Side-chain replacements in a nanobody against a bacterial ester cyclase

The target was an ester cyclase from Alphaproteobacteria, possibly one domain of it: MKLDHHTKKKVHFMDAIITGSDATQAARLDSLRRFYAAFSTGDAAELDEALTADWDEEPRNQGQDPGREPMKQFIAGVRQALPDLTIEIKEVVFGDQKVAVRAEMRGTHTADFFGVPATGRPYAIRLHEFHSFEGSQIAYTWHLEDWFGFLSQIGAWPVAPGGDEA

The starting nanobody, numbered sequentially rather than by an antibody scheme, was: EVQLVESGGGLVQPGGSLRLSCTASGMIFIINIMGWYRQAPGNQRELAATISWIGHIKYADSVKGRFTISRDKNTVYLQMNSLKPEDTAVYYCHLAQFLGPLDTIDYWGQGTQVTVSS

Folding the sequences together gives this model.
Amino acid sequence: MKLDHHTKKKVHFMDAIITGSDATQAARLDSLRRFYAAFSTGDAAELDEALTADWDEEPRNQGQDPGREPMKQFIAGVRQALPDLTIEIKEVVFGDQKVAVRAEMRGTHTADFFGVPATGRPYAIRLHEFHSFEGSQIAYTWHLEDWFGFLSQIGAWPVAPGGDEA
Amino acid sequence: EVQLVESGGGLVQPGGSLRLSCTASGMIFIINIMGWYRQAPGNQRELAATISWIGHIKYADSVKGRFTISRDKNTVYLQMNSLKPEDTAVYYCHLAQFLGPLDTIDYWGQGTQVTVSS
Repeated sequence: MKLDHHTKKKVHFMDAIITGSDATQAARLDSLRRFYAAFSTGDAAELDEALTADWDEEPRNQGQDPGREPMKQFIAGVRQALPDLTIEIKEVVFGDQKVAVRAEMRGTHTADFFGVPATGRPYAIRLHEFHSFEGSQIAYTWHLEDWFGFLSQIGAWPVAPGGDEA
Repeated sequence: EVQLVESGGGLVQPGGSLRLSCTASGMIFIINIMGWYRQAPGNQRELAATISWIGHIKYADSVKGRFTISRDKNTVYLQMNSLKPEDTAVYYCHLAQFLGPLDTIDYWGQGTQVTVSS
């Protein structure tokens, strides 16, 4: 798989399993890399290459407008809450109409998240997402994050804070 | 439908005490924050005190040491002691229910008037 030599070392997809790739899919893979890199680096300009202007997602946050520009603000908020967050792409499966991504999000819980004040605990949760494209840009994303795993790993579920770890 | 029912407001002399209560009913998720915000005439609504689903409490600096928030399941209480004229405001019960880590549905009570004057 071709790799852009830019300084985007925080997203590690060189070891990712790629299924169904061909020359047409290389540009789409680059868009996926840029999309997840925006979360890992906070460089929201990556979205200008990765997403269509009218990009949308399911689920959308309550009250958030659809589109690429509002997503930049969302990423800024996530970075403020989880400043060492990184996302590693584990697997990409290219289908005719959609692309499936298996990824892992890692970091340290250092600020309020779910109304839980910083615990200082590490987390590593799974992301399972589907994307559709217009040309080489992502046009729509269906996403699911293992937030139950997150709460369990920081000690907030199923017990009250300060309880035994699962 | 989620509803918030407040009680306990009123008129009190400076130095006096009041206790507010608010009960949330309907579909109440486990992961939430309840609390009290207040708004004096001509001002913006501001946080007074909150308590989360894990028991984490926040107070505005202006009320620390005088107000105590507590919670029993879906009922939140605000004990207000050593009340000052500056505490005069409409107090609103607030519920934030989490759909995601930074994504909430917010509900507000009707408000209850607290007036501190001689």

Nothing was measured in a laboratory: all the structures and all the effects on binding are a model's predictions.

1. The first trial changed L to R at position 99, in the nanobody's CDR3, and made no appreciable difference to predicted binding. The leucine had only grazed the target's Q62, while the longer arginine lay against it. Arginine can form salt bridges and hydrogen bonds, but it gained neither here, which may be why the closer contact counted for so little. The starting sequence remained the best design so far.

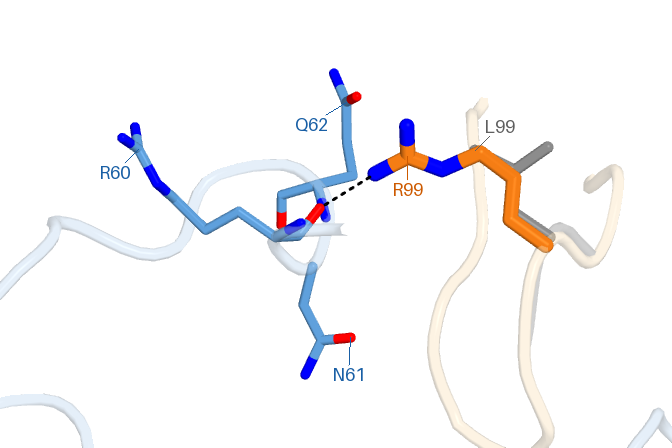
L to R at position 99 beside the target's R60, N61 and Q62, with the old side chain in gray, the new one in orange and target residues in blue. Here and below, any dashes link polar atoms that lie close in one sampled model; the description keeps to bonds found in a majority of the models.

2. Next came L to F at position 102, also in CDR3, which was predicted to strengthen binding greatly. The leucine had touched the target's V78 and F113. Phenylalanine kept both and reached F74, A81 and W147, while its backbone formed a hydrogen bond to the target's N61. These helix and loop side chains make a hydrophobic, largely aromatic pocket, and a broad, flat ring probably filled it better. In CDR2, the binder's S52 and H56 gained hydrogen bonds to the target's G115 backbone and D112, respectively, although its P101 lost a backbone hydrogen bond with the target's F114. F102 was carried forward.

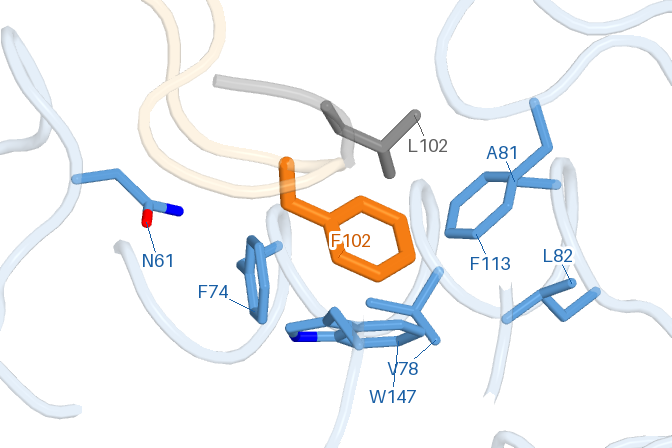
L to F at position 102, among the target's N61, F74, V78, A81, L82, F113 and W147.

3. Changing the adjacent residue, P to V at position 101, was expected to hurt badly. Valine met the same target residues as proline, F113, F114 and W147, and the binder's F102 merely lost touch with the target's A81, so the contacts hardly explain a loss this large. Proline restricts the backbone, and it may have held CDR3 in a shape that suited the pocket. The proline stayed.

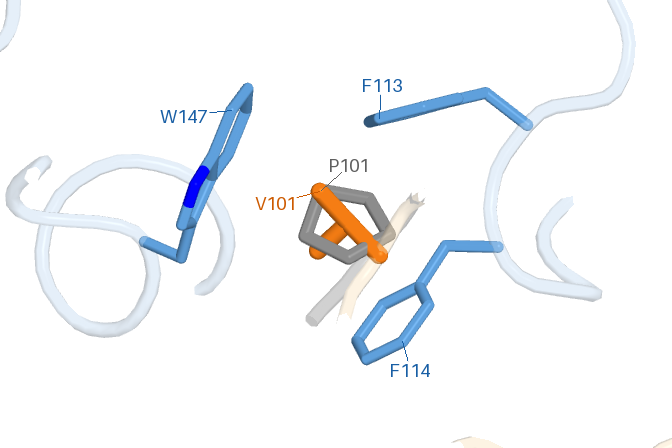
P to V at position 101, with the target's F113, F114 and W147.

4. One step further back along CDR3, G to T at position 100 was predicted to strengthen binding. Glycine, with no side chain, had made only faint contact with the target's F114. Threonine rested against the target's W147, the same ring that the binder's P101 and F102 touched. The gain plausibly came from covering more of that ring, and perhaps from making the loop less flexible. T100 joined F102 in the best design so far.

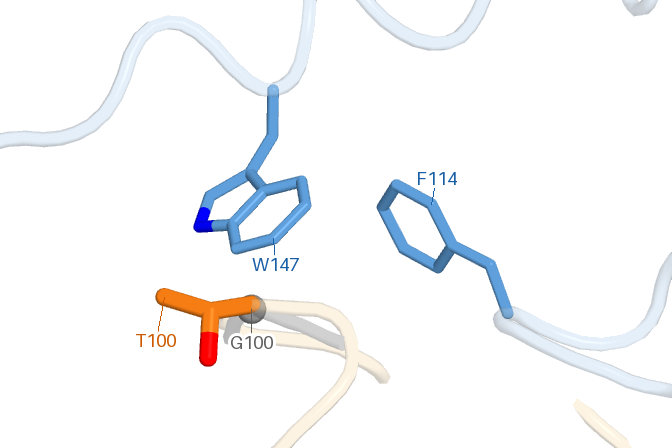
G to T at position 100, near the target's F114 and W147.

5. This trial combined W to Y at position 53, in CDR2, with T to I at position 104, in CDR3, and the model predicted weaker binding. The tryptophan had donated a hydrogen bond to the backbone of the target's F114 and spread across V116, L151, A156, W157 and P158. Tyrosine kept V116 and P158 and bonded to the A156 backbone instead, but gave up the rest. Isoleucine at 104 gained a backbone hydrogen bond to the target's Q62, while the binder's F102 lost its bond to N61. The smaller ring at 53 is a reasonable suspect, though the two replacements could not be separated. Neither was kept.

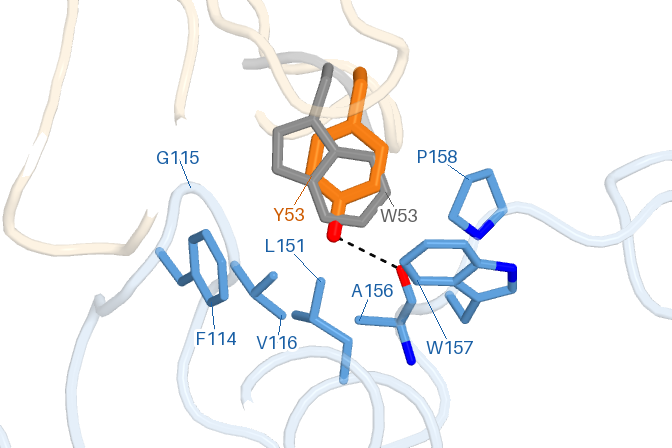
W to Y at position 53, with the target's F114, G115, V116, L151, A156, W157 and P158.

6. The replacement of D to E at position 103, in CDR3, was expected to hurt. Aspartate had sat against the target's N61 and formed a hydrogen bond to the Q62 backbone. Glutamate, with the same charge and one more carbon, only brushed the target's P59, R60 and Q62. The binder's F102 and D106 picked up hydrogen bonds with Q62, but F102 lost its bond to N61. This polar loop of the target apparently called for a particular reach, which the right charge alone could not supply. D103 was retained.

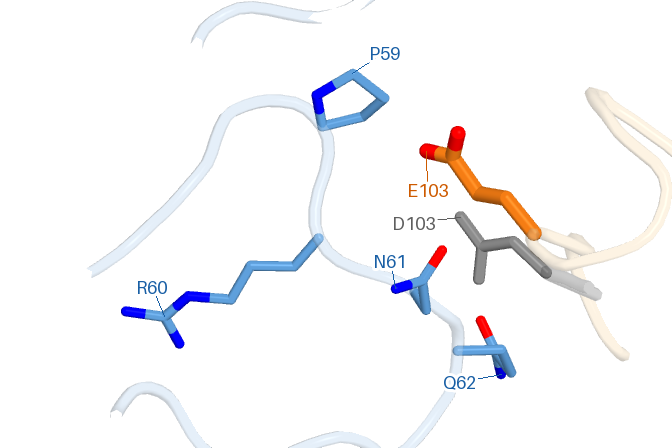
D to E at position 103, beside the target's P59, R60, N61 and Q62.

7. Two conservative replacements followed, I to L at position 31 in CDR1 and I to V at position 54 in CDR2, and together they were predicted to strengthen binding. Leucine kept isoleucine's contacts with the target's F114 and P158 and added L151. The shorter valine stayed on the target's V116 but no longer reached A156, and the binder's F98 regained contact with the target's G115. Leucine branches farther from the backbone than isoleucine, which may have suited this nonpolar patch, but neither replacement was tried alone, so the credit belongs to the pair. Both entered the best design so far.

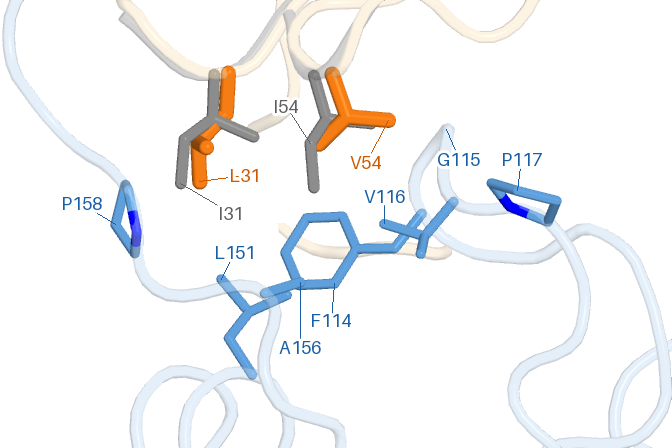
I to L at position 31 and I to V at position 54, with target residues including F114, V116, L151, A156 and P158.

8. Back in CDR3, P to A at position 101 together with D to N at position 103 was predicted to weaken binding. Alanine still touched the target's F113, F114 and W147. Asparagine stayed against the target's N61, but its hydrogen bond went to the backbone of R60 rather than Q62, and the binder's F102 lost its bond to N61. A looser loop without proline, the loss of the charge, or both could have been responsible. The pair was discarded.

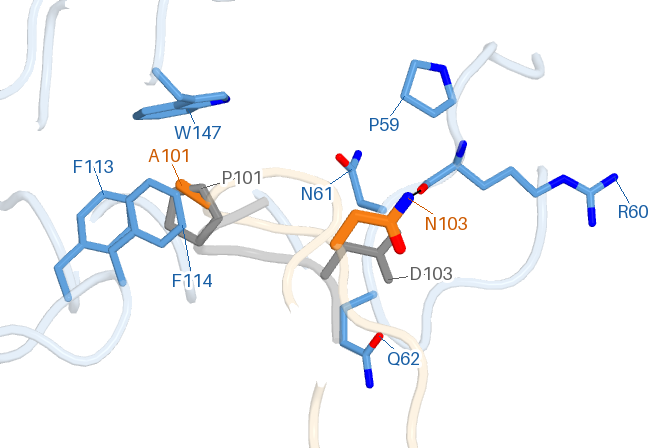
P to A at position 101 and D to N at position 103, with the target's P59 to Q62, F113, F114 and W147.

9. With T to V at position 104, predicted binding stayed about the same. These side chains are similar in shape, valine having a methyl group where threonine has a hydroxyl, and each only skimmed the target's Q62. A few contacts came and went elsewhere. The position seemed too peripheral for this change in polarity to matter, and T104 stayed.

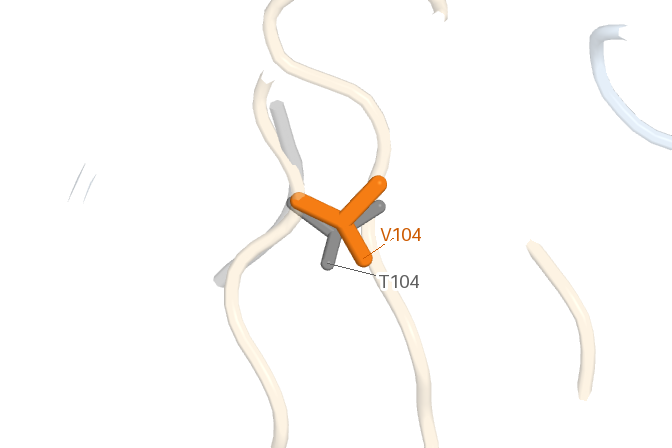
T to V at position 104, with no target residue near enough to be drawn.

10. A large weakening of binding was predicted for F to P at position 102. Of the target residues that phenylalanine had touched, proline kept only F74, losing V78, F113 and W147. The backbone hydrogen bond to the target's N61 disappeared too. Proline's small ring folds back onto its own backbone and leaves no amide hydrogen to donate, so it was probably ill suited both to filling the pocket and to bonding at its edge. The replacement was dropped.

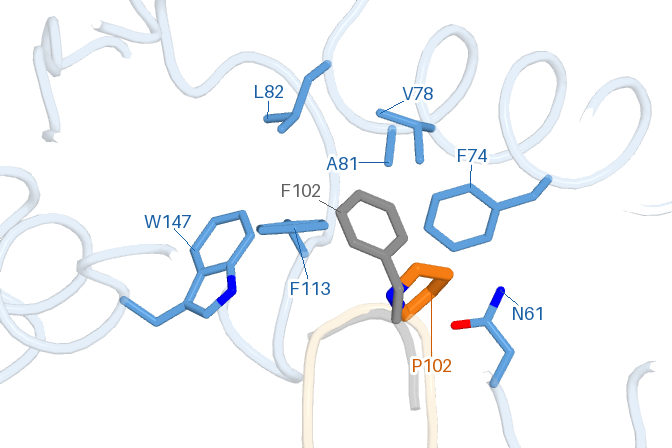
F to P at position 102, among the target's N61, F74, V78, A81, L82, F113 and W147.

11. Pairing L to G at position 31 with F to L at position 102 was expected to hurt severely. Glycine made no lasting contact where leucine had met the target's F114, L151 and P158, and the binder's W53 also came away from P158. Leucine at 102 reached the same target residues as phenylalanine and kept the bond to N61, but touching a pocket's walls need not mean filling it. The second trial had already favored phenylalanine there, so the cost of the glycine alone remained unknown. Neither replacement was carried forward.

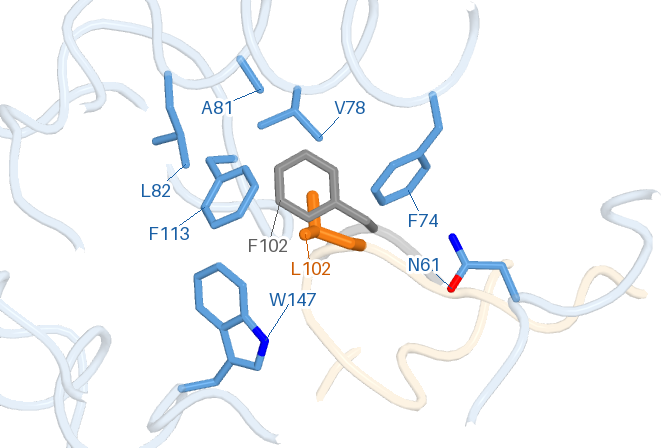
F to L at position 102, with the target's N61, F74, V78, A81, L82, F113 and W147.

12. The next trial made two replacements in CDR3, F to W at position 98 and F to I at position 102, and predicted binding became much weaker. Tryptophan lay on the target's F114 and G115, as phenylalanine had. Isoleucine, however, touched only the target's F74 and lacked the bond to N61. The nanobody also shifted on the target, and its H56 lost hold of the target's D112. Poor filling of the pocket or extra bulk at 98 could each have contributed. Both phenylalanines stayed.

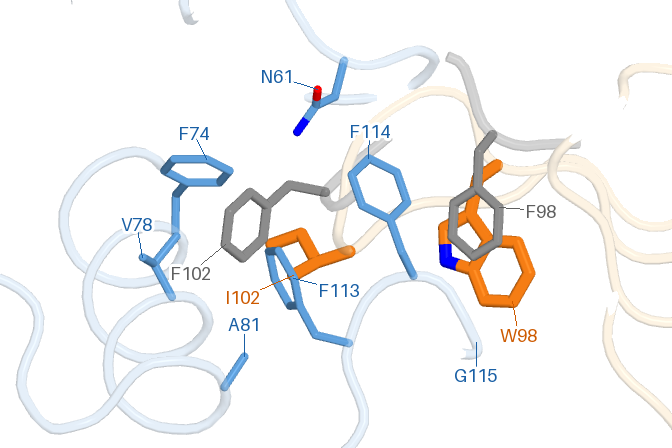
F to W at position 98 and F to I at position 102, with the target's N61, F74, V78, A81, F113, F114 and G115.

13. S to L at position 52, in CDR2, combined with F to N at position 98, was predicted to weaken binding sharply. The serine had nestled against the target's G115 and formed a hydrogen bond to its backbone, while the phenylalanine had covered F114 and G115. The model could not place this variant reliably, so there were no new contacts to interpret. Leucine is bulkier than serine and has no hydroxyl, and asparagine offers little hydrophobic surface, so either might have spoiled the fit around that loop. Both were rejected.

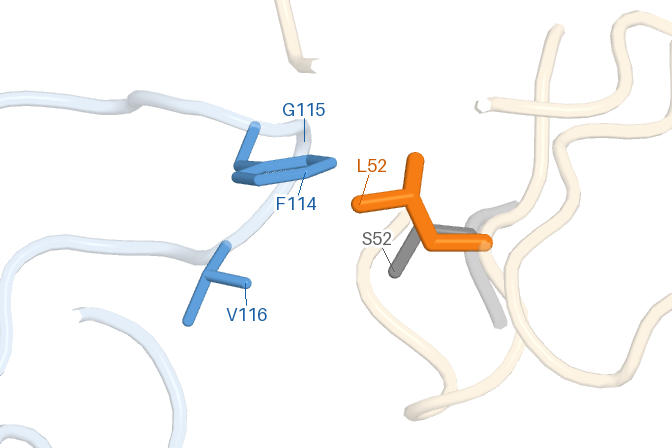
S to L at position 52, next to the target's F114, G115 and V116.

14. The combination of F to P at position 98 and F to Y at position 102 was expected to hurt a great deal. Again, the position of the nanobody on the target was too uncertain to describe. Proline removed the ring that had covered the target's F114 and G115 and may have bent CDR3, while tyrosine added a hydroxyl to the ring that had occupied the hydrophobic pocket. These were only possible causes, and the trial could not judge tyrosine on its own. The best design so far was unchanged.

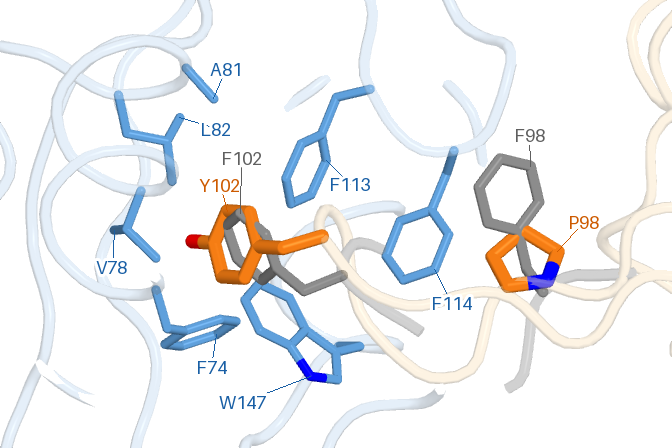
F to P at position 98 and F to Y at position 102, with target residues including F74, V78, F113, F114 and W147.

15. On its own, F to W at position 102 was predicted to weaken binding. Tryptophan still met the target's F74, V78, F113 and W147, and also leaned on N61. Its backbone hydrogen bond went to the target's Q62 instead of N61, and the binder's D103 no longer lay against Q62. The larger ring seems to have fitted at the price of disturbing its neighbors, suggesting that phenylalanine was nearer the right size. F102 was kept.

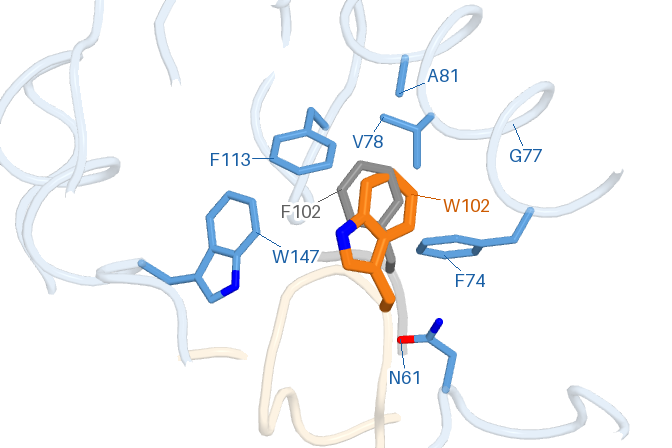
F to W at position 102, among the target's N61, F74, G77, V78, A81, F113 and W147.

16. For S to N at position 52, the prediction was much weaker binding. Asparagine preserved the hydrogen bond to the target's G115 backbone but lost serine's close fit against that residue. Next door, the binder's W53 traded its bond to the F114 backbone for one to A156, and its V54 moved from the target's V116 to A156. The larger side chain probably pushed CDR2 out of place, which would also be consistent with the earlier variant carrying leucine here. The serine stayed.

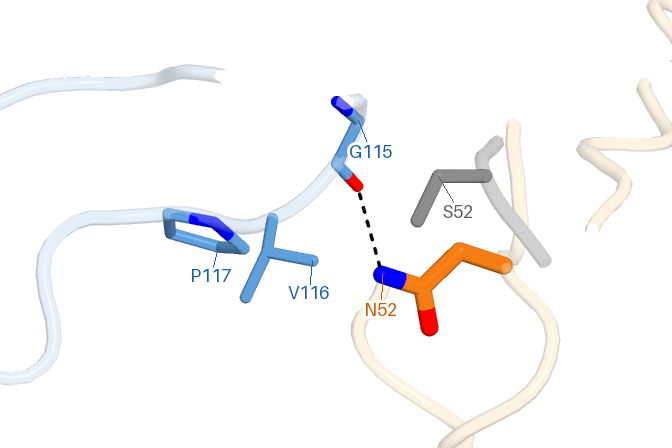
S to N at position 52, beside the target's G115, V116 and P117.

The best design overall was the one from trial 7, predicted to bind far more strongly than the start, with a confidently modelled interface. It carried I to L at position 31, I to V at position 54, G to T at position 100 and L to F at position 102: EVQLVESGGGLVQPGGSLRLSCTASGMIFILNIMGWYRQAPGNQRELAATISWVGHIKYADSVKGRFTISRDKNTVYLQMNSLKPEDTAVYYCHLAQFLTPFDTIDYWGQGTQVTVSS

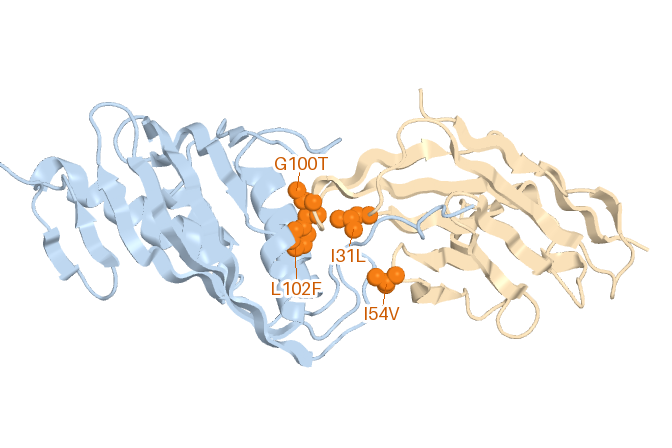
The whole final complex, with the target in pale blue, the nanobody in pale orange and the side chains that differ from the start as orange spheres.

The predictions favored, above all, phenylalanine at binder position 102, in the pocket formed by the target's F74, V78, F113 and W147. Leucine and proline did much worse there, and the larger tryptophan also fell short. Around it, they favored threonine over glycine at 100, against the target's W147, a rigid proline at 101, and a short aspartate at 103 for the target's N61 and Q62.

Along the target's loop from D112 to P117, the predictions favored a small serine at binder position 52, bonded to the G115 backbone. The best design also had W53 bonded to the target's F114 backbone, with L31, V54 and F98 supplying hydrophobic contact, although these four were only ever changed in pairs with other replacements. The binder's H56 and K58, never varied, gave the target's D112 a hydrogen bond and a salt bridge. Positions 99 and 104 tolerated the single replacements tried. The changes to avoid, on these predictions, were extra bulk at 52, loss of the proline at 101, a ring too large or a side chain too small at 102, and a longer acid at 103.